# Nanobody replacements against a Phnomibacter hemerythrin domain-containing protein

The target was a hemerythrin domain-containing protein from Phnomibacter, possibly a single domain of it. Its site combined a helical face with loops near the C-terminus.

Target sequence: MESKAVVPQPLKRHAALQSYSRDHHFGLLLVWKLRKGCRKGIAAKRMQDYLQCSLQAELLPHFRDEEQFLLTHLPAGDDYANRTWQEHAALEQLAASWTNAAATHEDLLRFADLLEAHIRFEERGLFSYLQLQLDAATLQQLEAIDRTAREDVDSQWPDLFWLDNQKK

Starting nanobody (VHH) sequence: QVKLQQSGGGLVQPGGSLRLSCAASESISFFFEWGWYRQAPGNQRELVATIDTWGTMNYADSVKGRFTISRDNAKNTVYLQMNNLEPGDTAVYYCNLIEFDGNFKVEEYWGQGTQVTVSS

A model of the two together, with the target as the first chain:
Amino acid sequence: MESKAVVPQPLKRHAALQSYSRDHHFGLLLVWKLRKGCRKGIAAKRMQDYLQCSLQAELLPHFRDEEQFLLTHLPAGDDYANRTWQEHAALEQLAASWTNAAATHEDLLRFADLLEAHIRFEERGLFSYLQLQLDAATLQQLEAIDRTAREDVDSQWPDLFWLDNQKK
Amino acid sequence: QVKLQQSGGGLVQPGGSLRLSCAASESISFFFEWGWYRQAPGNQRELVATIDTWGTMNYADSVKGRFTISRDNAKNTVYLQMNNLEPGDTAVYYCNLIEFDGNFKVEEYWGQGTQVTVSS
Repeated sequence: MESKAVVPQPLKRHAALQSYSRDHHFGLLLVWKLRKGCRKGIAAKRMQDYLQCSLQAELLPHFRDEEQFLLTHLPAGDDYANRTWQEHAALEQLAASWTNAAATHEDLLRFADLLEAHIRFEERGLFSYLQLQLDAATLQQLEAIDRTAREDVDSQWPDLFWLDNQKK
Repeated sequence: QVKLQQSGGGLVQPGGSLRLSCAASESISFFFEWGWYRQAPGNQRELVATIDTWGTMNYADSVKGRFTISRDNAKNTVYLQMNNLEPGDTAVYYCNLIEFDGNFKVEEYWGQGTQVTVSS
């Protein structure tokens, strides 16, 4: 019998990091949509177009903010910072490899797997670590940074391929 | 197993208002997103509005300024206030809940649907 972990309690997130956790909600929805679209047999190009829009509008700005505002407070050579940089680069490089060739379902599922693992690392590792490493004054400074509110891509996207009763 | 029970809806004149409700049978835990969707006969289901764990709201362009999504976490309930209704708003409205647990396992739930009819 495989042992399964008990579902953890809801994460307590310092106000300075809450907007970053909010961005992760959109990332987890992207993961879910890609997986569902692949299960439904949705043409890979349709999902790739959505992924590209979400990447530019939501995910890359999120990565840049983490790099600029969060990782800069960690010392040179920090393992959490290095892993964050490496995982951001891996996701960006994977998506970039498709700009001259169509992605397959396998490619999209690999991206989804990497993104989910990355979000888990940030929520369970990096953000918990930052809350312990940074002093109150630094956290207050981070909380004051105005990260512009954004609209969900979905309100403007014409092809909600993950919904039931949609064209394949 | 979470179940979603919808209420509200009905027949209304153009310019009128309705409020839809959708209650979950169990508490919602980690990350979640409530959504309202609608489907007219012969058409694809379309997004109307969403609200997430953090209170971030999104609306389809066709309903901005007329519809308001809200929630009551203590009652595990999402609402859609629909004002200035137009015949084009006639559809079956469905609530949707996407819930992530602490291990990021995803569950999706749909309500039974509620008819909204705006007389022409």

The target's helices presented hydrophobic L28, L29 and W32 among H25 and the basic R22, K36, R120 and R124, while its loops supplied D152, S155 and L163. Numbering is sequential along each chain and follows no antibody scheme. All structures and effects on binding described here came from computation, not experiment.

## F31L and Y59W

The variant with F31L in CDR1 and Y59W in CDR2 was compared with the starting design, the first incumbent, and its predicted binding was worse. Binder F31 had rested against target L28, whereas leucine only grazed H25 and L28. Position 59 brushed target S155 either way. Looser CDR1 packing was a plausible cause, and neither replacement was kept.

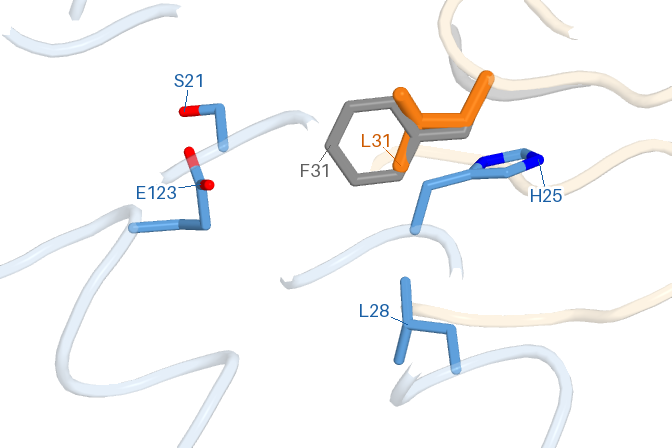
F31L near target S21, H25, L28 and E123, with the old side chain gray, the new one orange and target residues blue. Here and below, any dashes link polar atoms that lie close in one sampled model; the text goes by what most predictions agree on, which may be fewer bonds.

## G102D

Assessed against the target, the CDR3 variant G102D was predicted to bind more strongly than the incumbent, and replaced it. Aspartate kept glycine's backbone hydrogen bond to target R124, while binder R45 lost its backbone bond to target Q166. A negative charge may have suited this basic patch, but no new contact explained the gain.

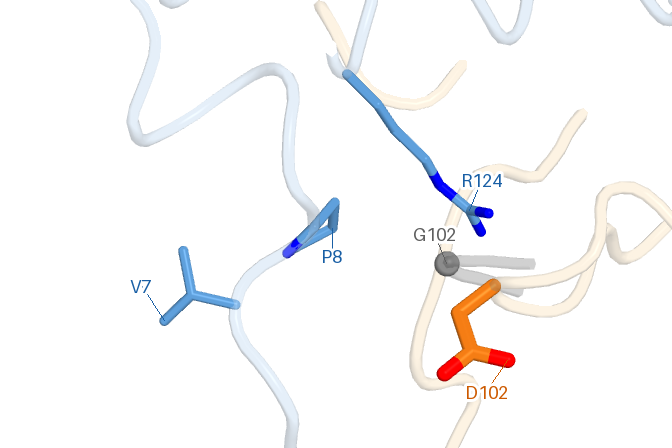
G102D beside target V7, P8 and R124.

## E33T and F104Y

Carrying E33T in CDR1 and F104Y in CDR3, the binder was expected to attach about as firmly as the incumbent, which stayed. Threonine hydrogen-bonded to target H25, which the incumbent's glutamate had only skimmed. Tyrosine lay against target L28 and R120 as phenylalanine had. The replacements may have been neutral or may have offset each other.

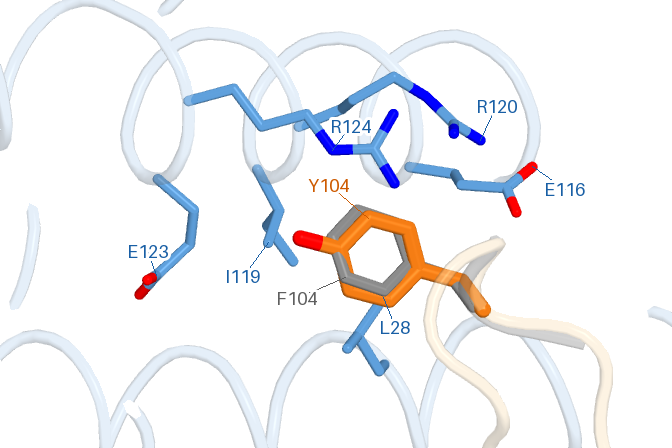
F104Y among target L28, E116, I119, R120, E123 and R124.

## E108Q

In the model, E108Q in CDR3 appeared to leave the nanobody worse at binding, and it was dropped. Glutamine preserved the contact with target W32 but lost the salt bridge to target K36. Since the two side chains are similar in size, the charge was probably what mattered.

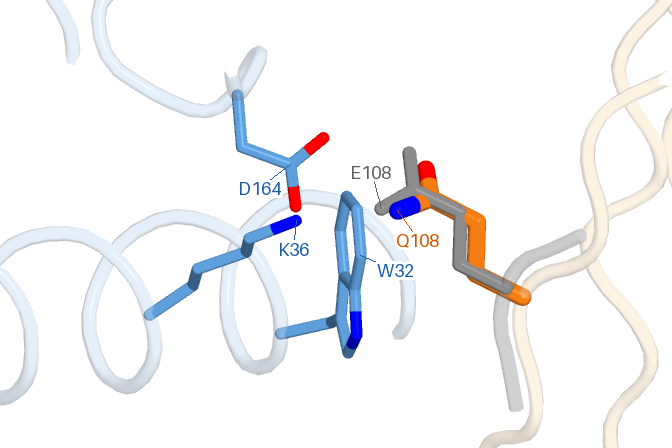
E108Q with target W32, K36 and D164.

## F100Y and F104Y

The CDR3 variant with F100Y and F104Y was weighed against the incumbent, judged far worse in predicted binding, and discarded. Binder Y100 stayed against target L28 and L29 and hydrogen-bonded to the L29 backbone, but lost the packing with H25. Binder Y104 still met target L28 and R120. Burying hydroxyls beside leucines may have been costly, though neither replacement was isolated.

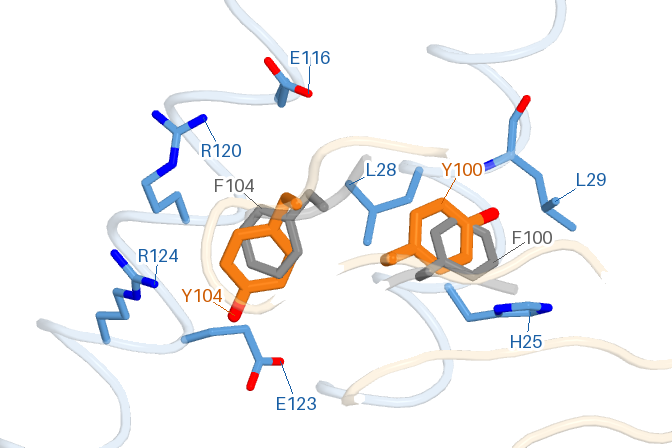
F100Y and F104Y near target H25, L28, L29 and R120.

## W54Y and F100L

The variant with W54Y in CDR2 and F100L in CDR3 was computed to bind the target more strongly, and became the incumbent. Tyrosine gave up tryptophan's contacts with target P10 and S21, kept R22 and H25, and added a hydrogen bond to H25. Leucine held target H25 and L28 but released L29, while binder F31 gained packing against H25 and L29. The smaller side chains may together have let the loops settle around the helix.

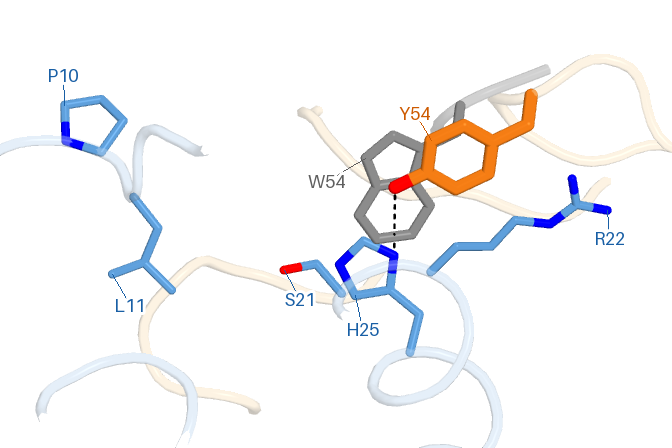
W54Y beside target P10, L11, S21, R22 and H25.

## F30G and Y59P

With F30G in CDR1 and Y59P in CDR2, the binder was expected to attach more firmly, and both were carried forward. Glycine surrendered the ring's contact with target P10, and proline, like tyrosine, only brushed target S155. Binder F31, however, now reached target F26. Removing its bulky neighbor may have freed it, although a contribution from proline could not be excluded.

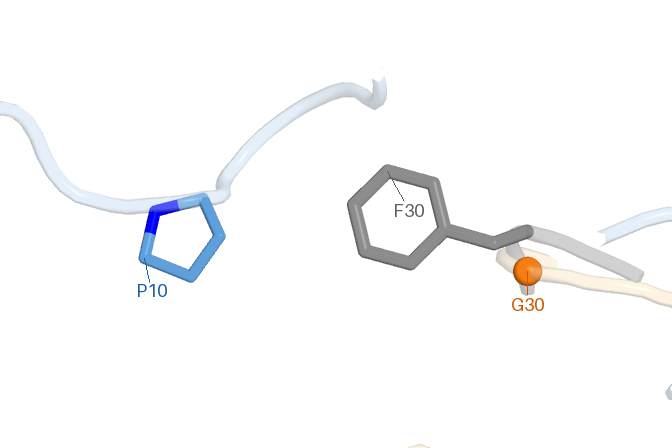
F30G next to target P10.

## F104Y and V106G

In the model, F104Y and V106G in CDR3 left the nanobody much worse at binding, so the incumbent stood. Glycine lost most of valine's contact with target W32, and tyrosine exchanged target E123 for E116. The binder also shifted, losing packing against target H25, F26 and S155. Valine may have braced CDR3 against W32, but its removal was not tried alone.

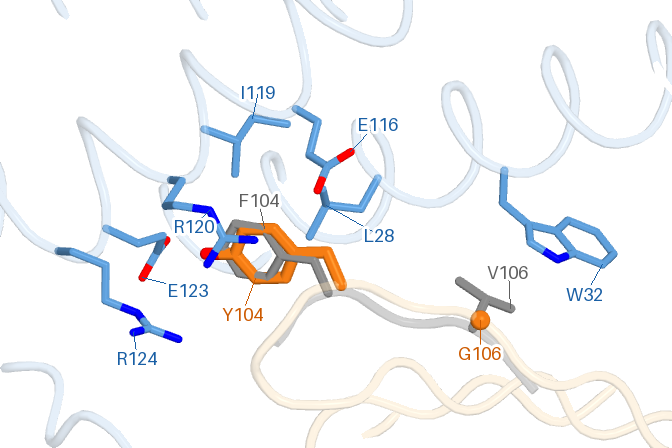
F104Y and V106G with target L28, W32, E116, R120 and E123.

## F104L

Set against the incumbent, the F104L variant was judged worse in modelled binding and was not retained. Phenylalanine had spanned target L28, I119, R120 and E123. Leucine packed only against L28, though its backbone hydrogen-bonded to R120. This single replacement suggested that hydrophobicity was not enough without the ring's breadth.

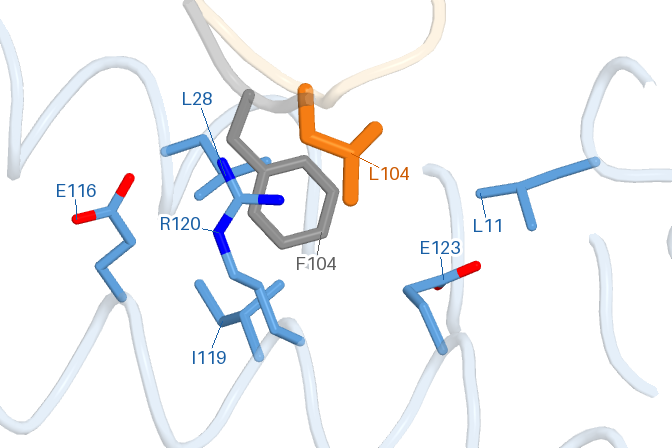
F104L among target L28, I119, R120 and E123.

## F31L and F104Y

The variant combining F31L and F104Y was predicted to bind less strongly than the incumbent, and was set aside. Binder F31 had nestled against target H25, F26 and L29, whereas leucine made only glancing contact with H25 and L28. Tyrosine again traded target E123 for E116, and binder Y54 lost its hydrogen bond to H25. Both F31L variants were consistent with a preference for the ring, without isolating it.

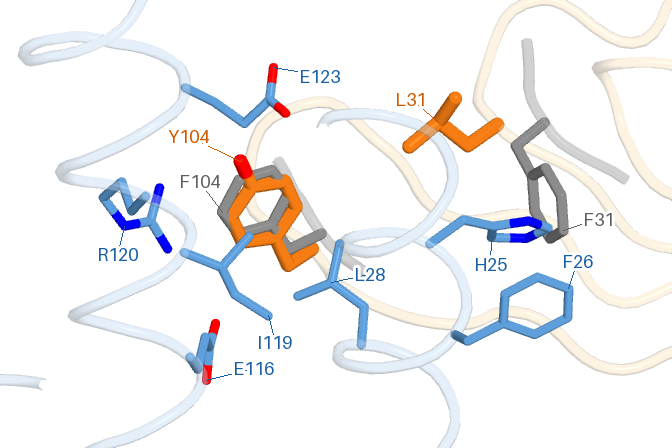
F31L and F104Y near target H25, F26, L28, E116 and R120.

## L100F

Carrying the reversion L100F, the binder was expected to attach less firmly, so leucine stayed. Phenylalanine regained target L29, but binder F31 lost target F26 and L29, and binder Y54 lost its hydrogen bond to target H25. The larger side chain apparently gained contact at its neighbors' expense.

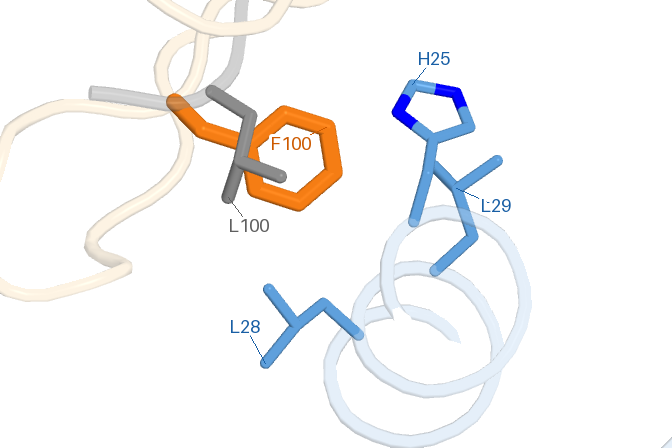
L100F beside target H25, L28 and L29.

## G55D and E107D

In the model, G55D in CDR2 and E107D in CDR3 left the nanobody no better or worse at binding. Neither position engaged the target consistently before or after, which probably explained the tolerance. The incumbent was unchanged.

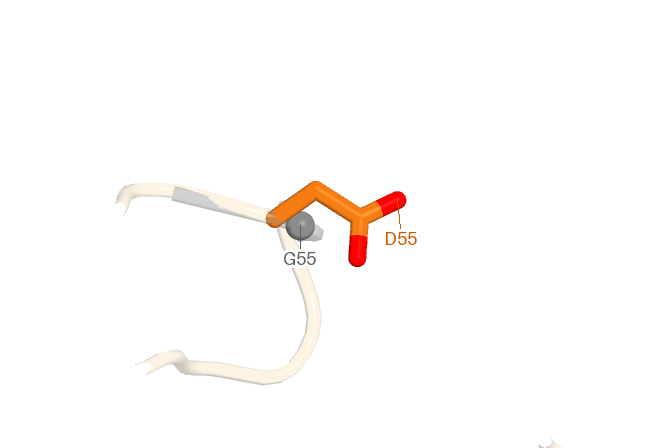
G55D, with no target residue near enough to draw.

## Y54T and N58H

The CDR2 variant with Y54T and N58H was compared with the incumbent, and its predicted binding was worse. Threonine scarcely reached target R22 and lost tyrosine's packing and hydrogen bond with H25. Histidine remained against target D152 without asparagine's hydrogen bond. Either loss could have contributed, and neither replacement was kept.

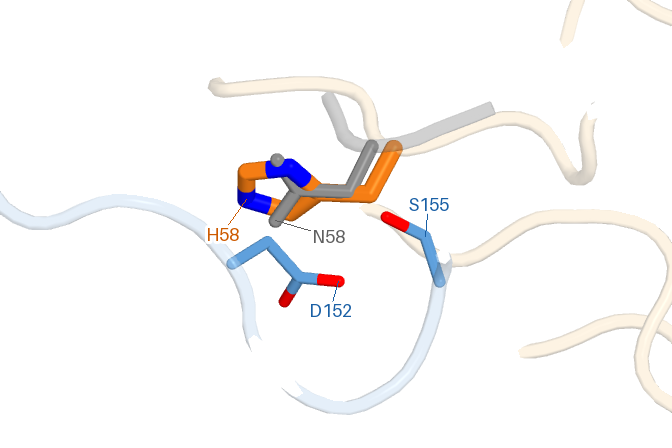
N58H with target D152 and S155.

## T56Q and F104K

The variant with T56Q in CDR2 and F104K in CDR3 was computed to bind far less strongly, and was rejected. Glutamine kept the hydrogen bond to target R22 and added packing there. Lysine retained only target L28 from the ring's contacts, and binder D102 and N103 lost their hydrogen bonds to target R124. A positive charge near the target's arginines may have compounded the loss of the ring.

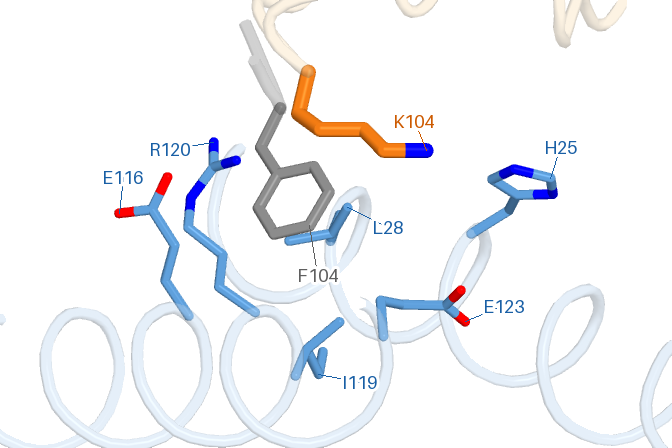
F104K among target H25, L28, I119, R120 and E123.

## I98T and L100E

With I98T and L100E in CDR3, the binder was expected to attach less firmly, and the incumbent remained. Position 98 moved from target W32 to L29, and glutamate kept leucine's packing partners. Both new side chains hydrogen-bonded to target H25, but the binder shifted, its Y54 lost the bond to H25, and its F31 left target F26 and L29. The new polar bonds apparently did not repay the disturbed hydrophobic packing.

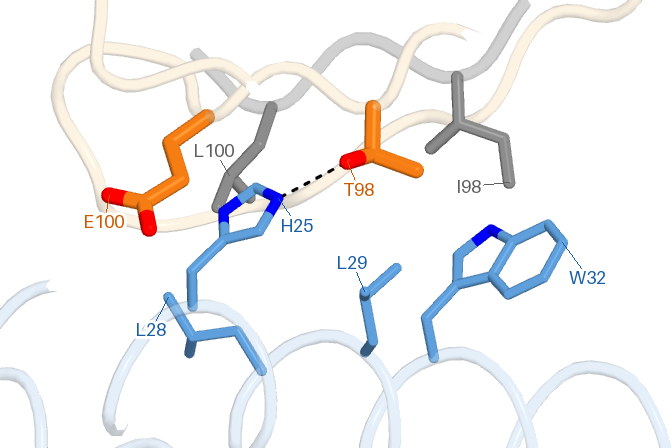
I98T and L100E beside target H25, L28, L29 and W32.

## Y54E and F104N

In the model, Y54E and F104N appeared to leave the nanobody far worse at binding, and both were dropped. Glutamate touched target R22 but no longer held H25, while asparagine kept only target L28. Binder F31 also lost target F26 and L29. The smaller, polar side chains probably could not cover the surfaces that the rings had.

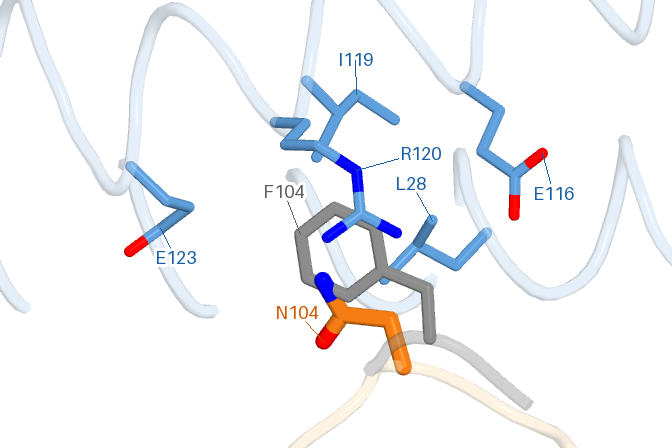
F104N near target L28, I119, R120 and E123.

## D102E and F104V

Measured against the incumbent in the model, the variant with D102E and F104V bound far worse and was discarded. Glutamate lost the backbone hydrogen bond to target R124, and binder N103 also lost its bond to that arginine. Valine reached target L28 and R120 but not I119 or E123. Conserving charge and hydrophobicity seemed insufficient to preserve the fit of CDR3.

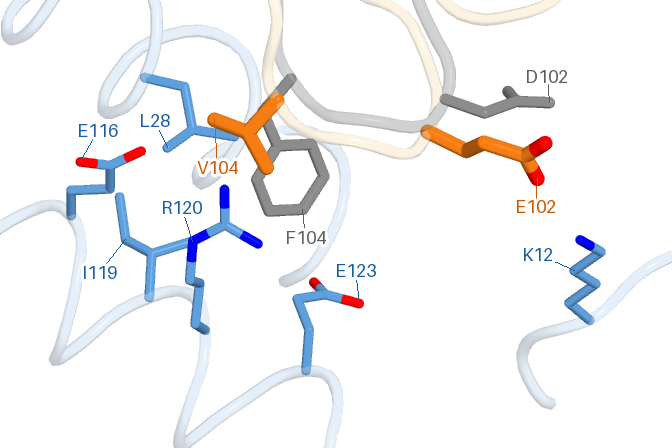
D102E and F104V with target K12, L28, I119, R120 and E123.

## D102S and F104S

The variant with D102S and F104S was predicted to bind less strongly than the incumbent, which was retained. Binder S102 kept the backbone hydrogen bond to target R124, though binder N103 lost its own bond there. Binder S104 met only target L28, so lost ring packing was again a likely cause.

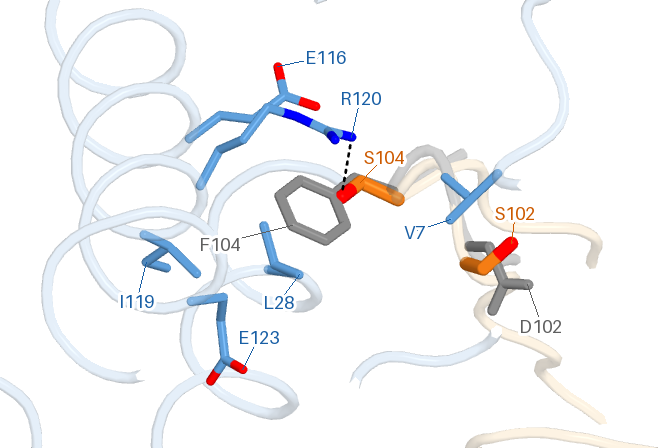
D102S and F104S near target V7, L28, I119, R120 and E123.

## The resulting design

The best design carried F30G, W54Y, Y59P, F100L and G102D. Its predicted binding was far better than that of the start, and its interface was modelled with confidence.

Final sequence: QVKLQQSGGGLVQPGGSLRLSCAASESISGFFEWGWYRQAPGNQRELVATIDTYGTMNPADSVKGRFTISRDNAKNTVYLQMNNLEPGDTAVYYCNLIELDDNFKVEEYWGQGTQVTVSS

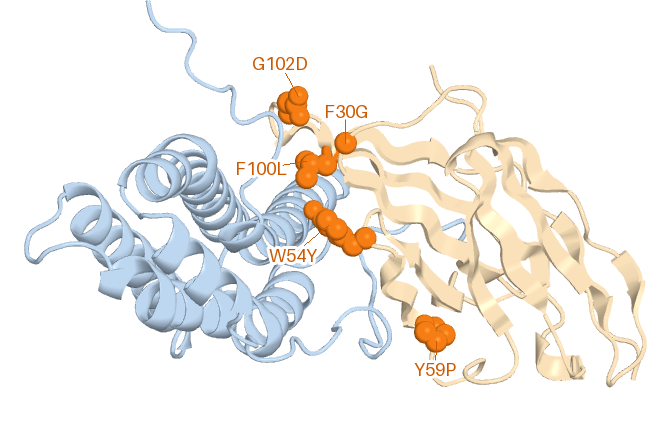
The whole final complex, with the target pale blue, the binder pale orange and side chains that differ from the start as orange spheres.

## What the predictions favored

The predictions favored hydrophobic side chains fitted around target H25, F26, L28, L29 and W32. At binder position 104 this meant phenylalanine, bridging target L28 to I119, R120 and E123. At position 100, leucine did better than phenylalanine, apparently by leaving room for its neighbors. Paired replacements gave less direct support for binder F31, I98 and V106, for a hydrogen-bonding tyrosine at 54, and for G30 together with P59.

Around that core, the predictions preferred acidic binder residues near basic target ones: D102 by R124, and E108 paired with K36. Binder D52 and T56 held target R22 and binder N58 held target D152, while framework Y37, L47 and W110 met the C-terminal loops.

The clearest changes to avoid were removing the ring at binder position 104, neutralizing E108 and restoring the ring at 100. Variants that put polar groups at 98 and 100, shrank F31 or Y54, or stripped the side chain from 106 also lost predicted binding, though always alongside another replacement. Extra hydrogen bonds did not appear to compensate for lost packing in the core.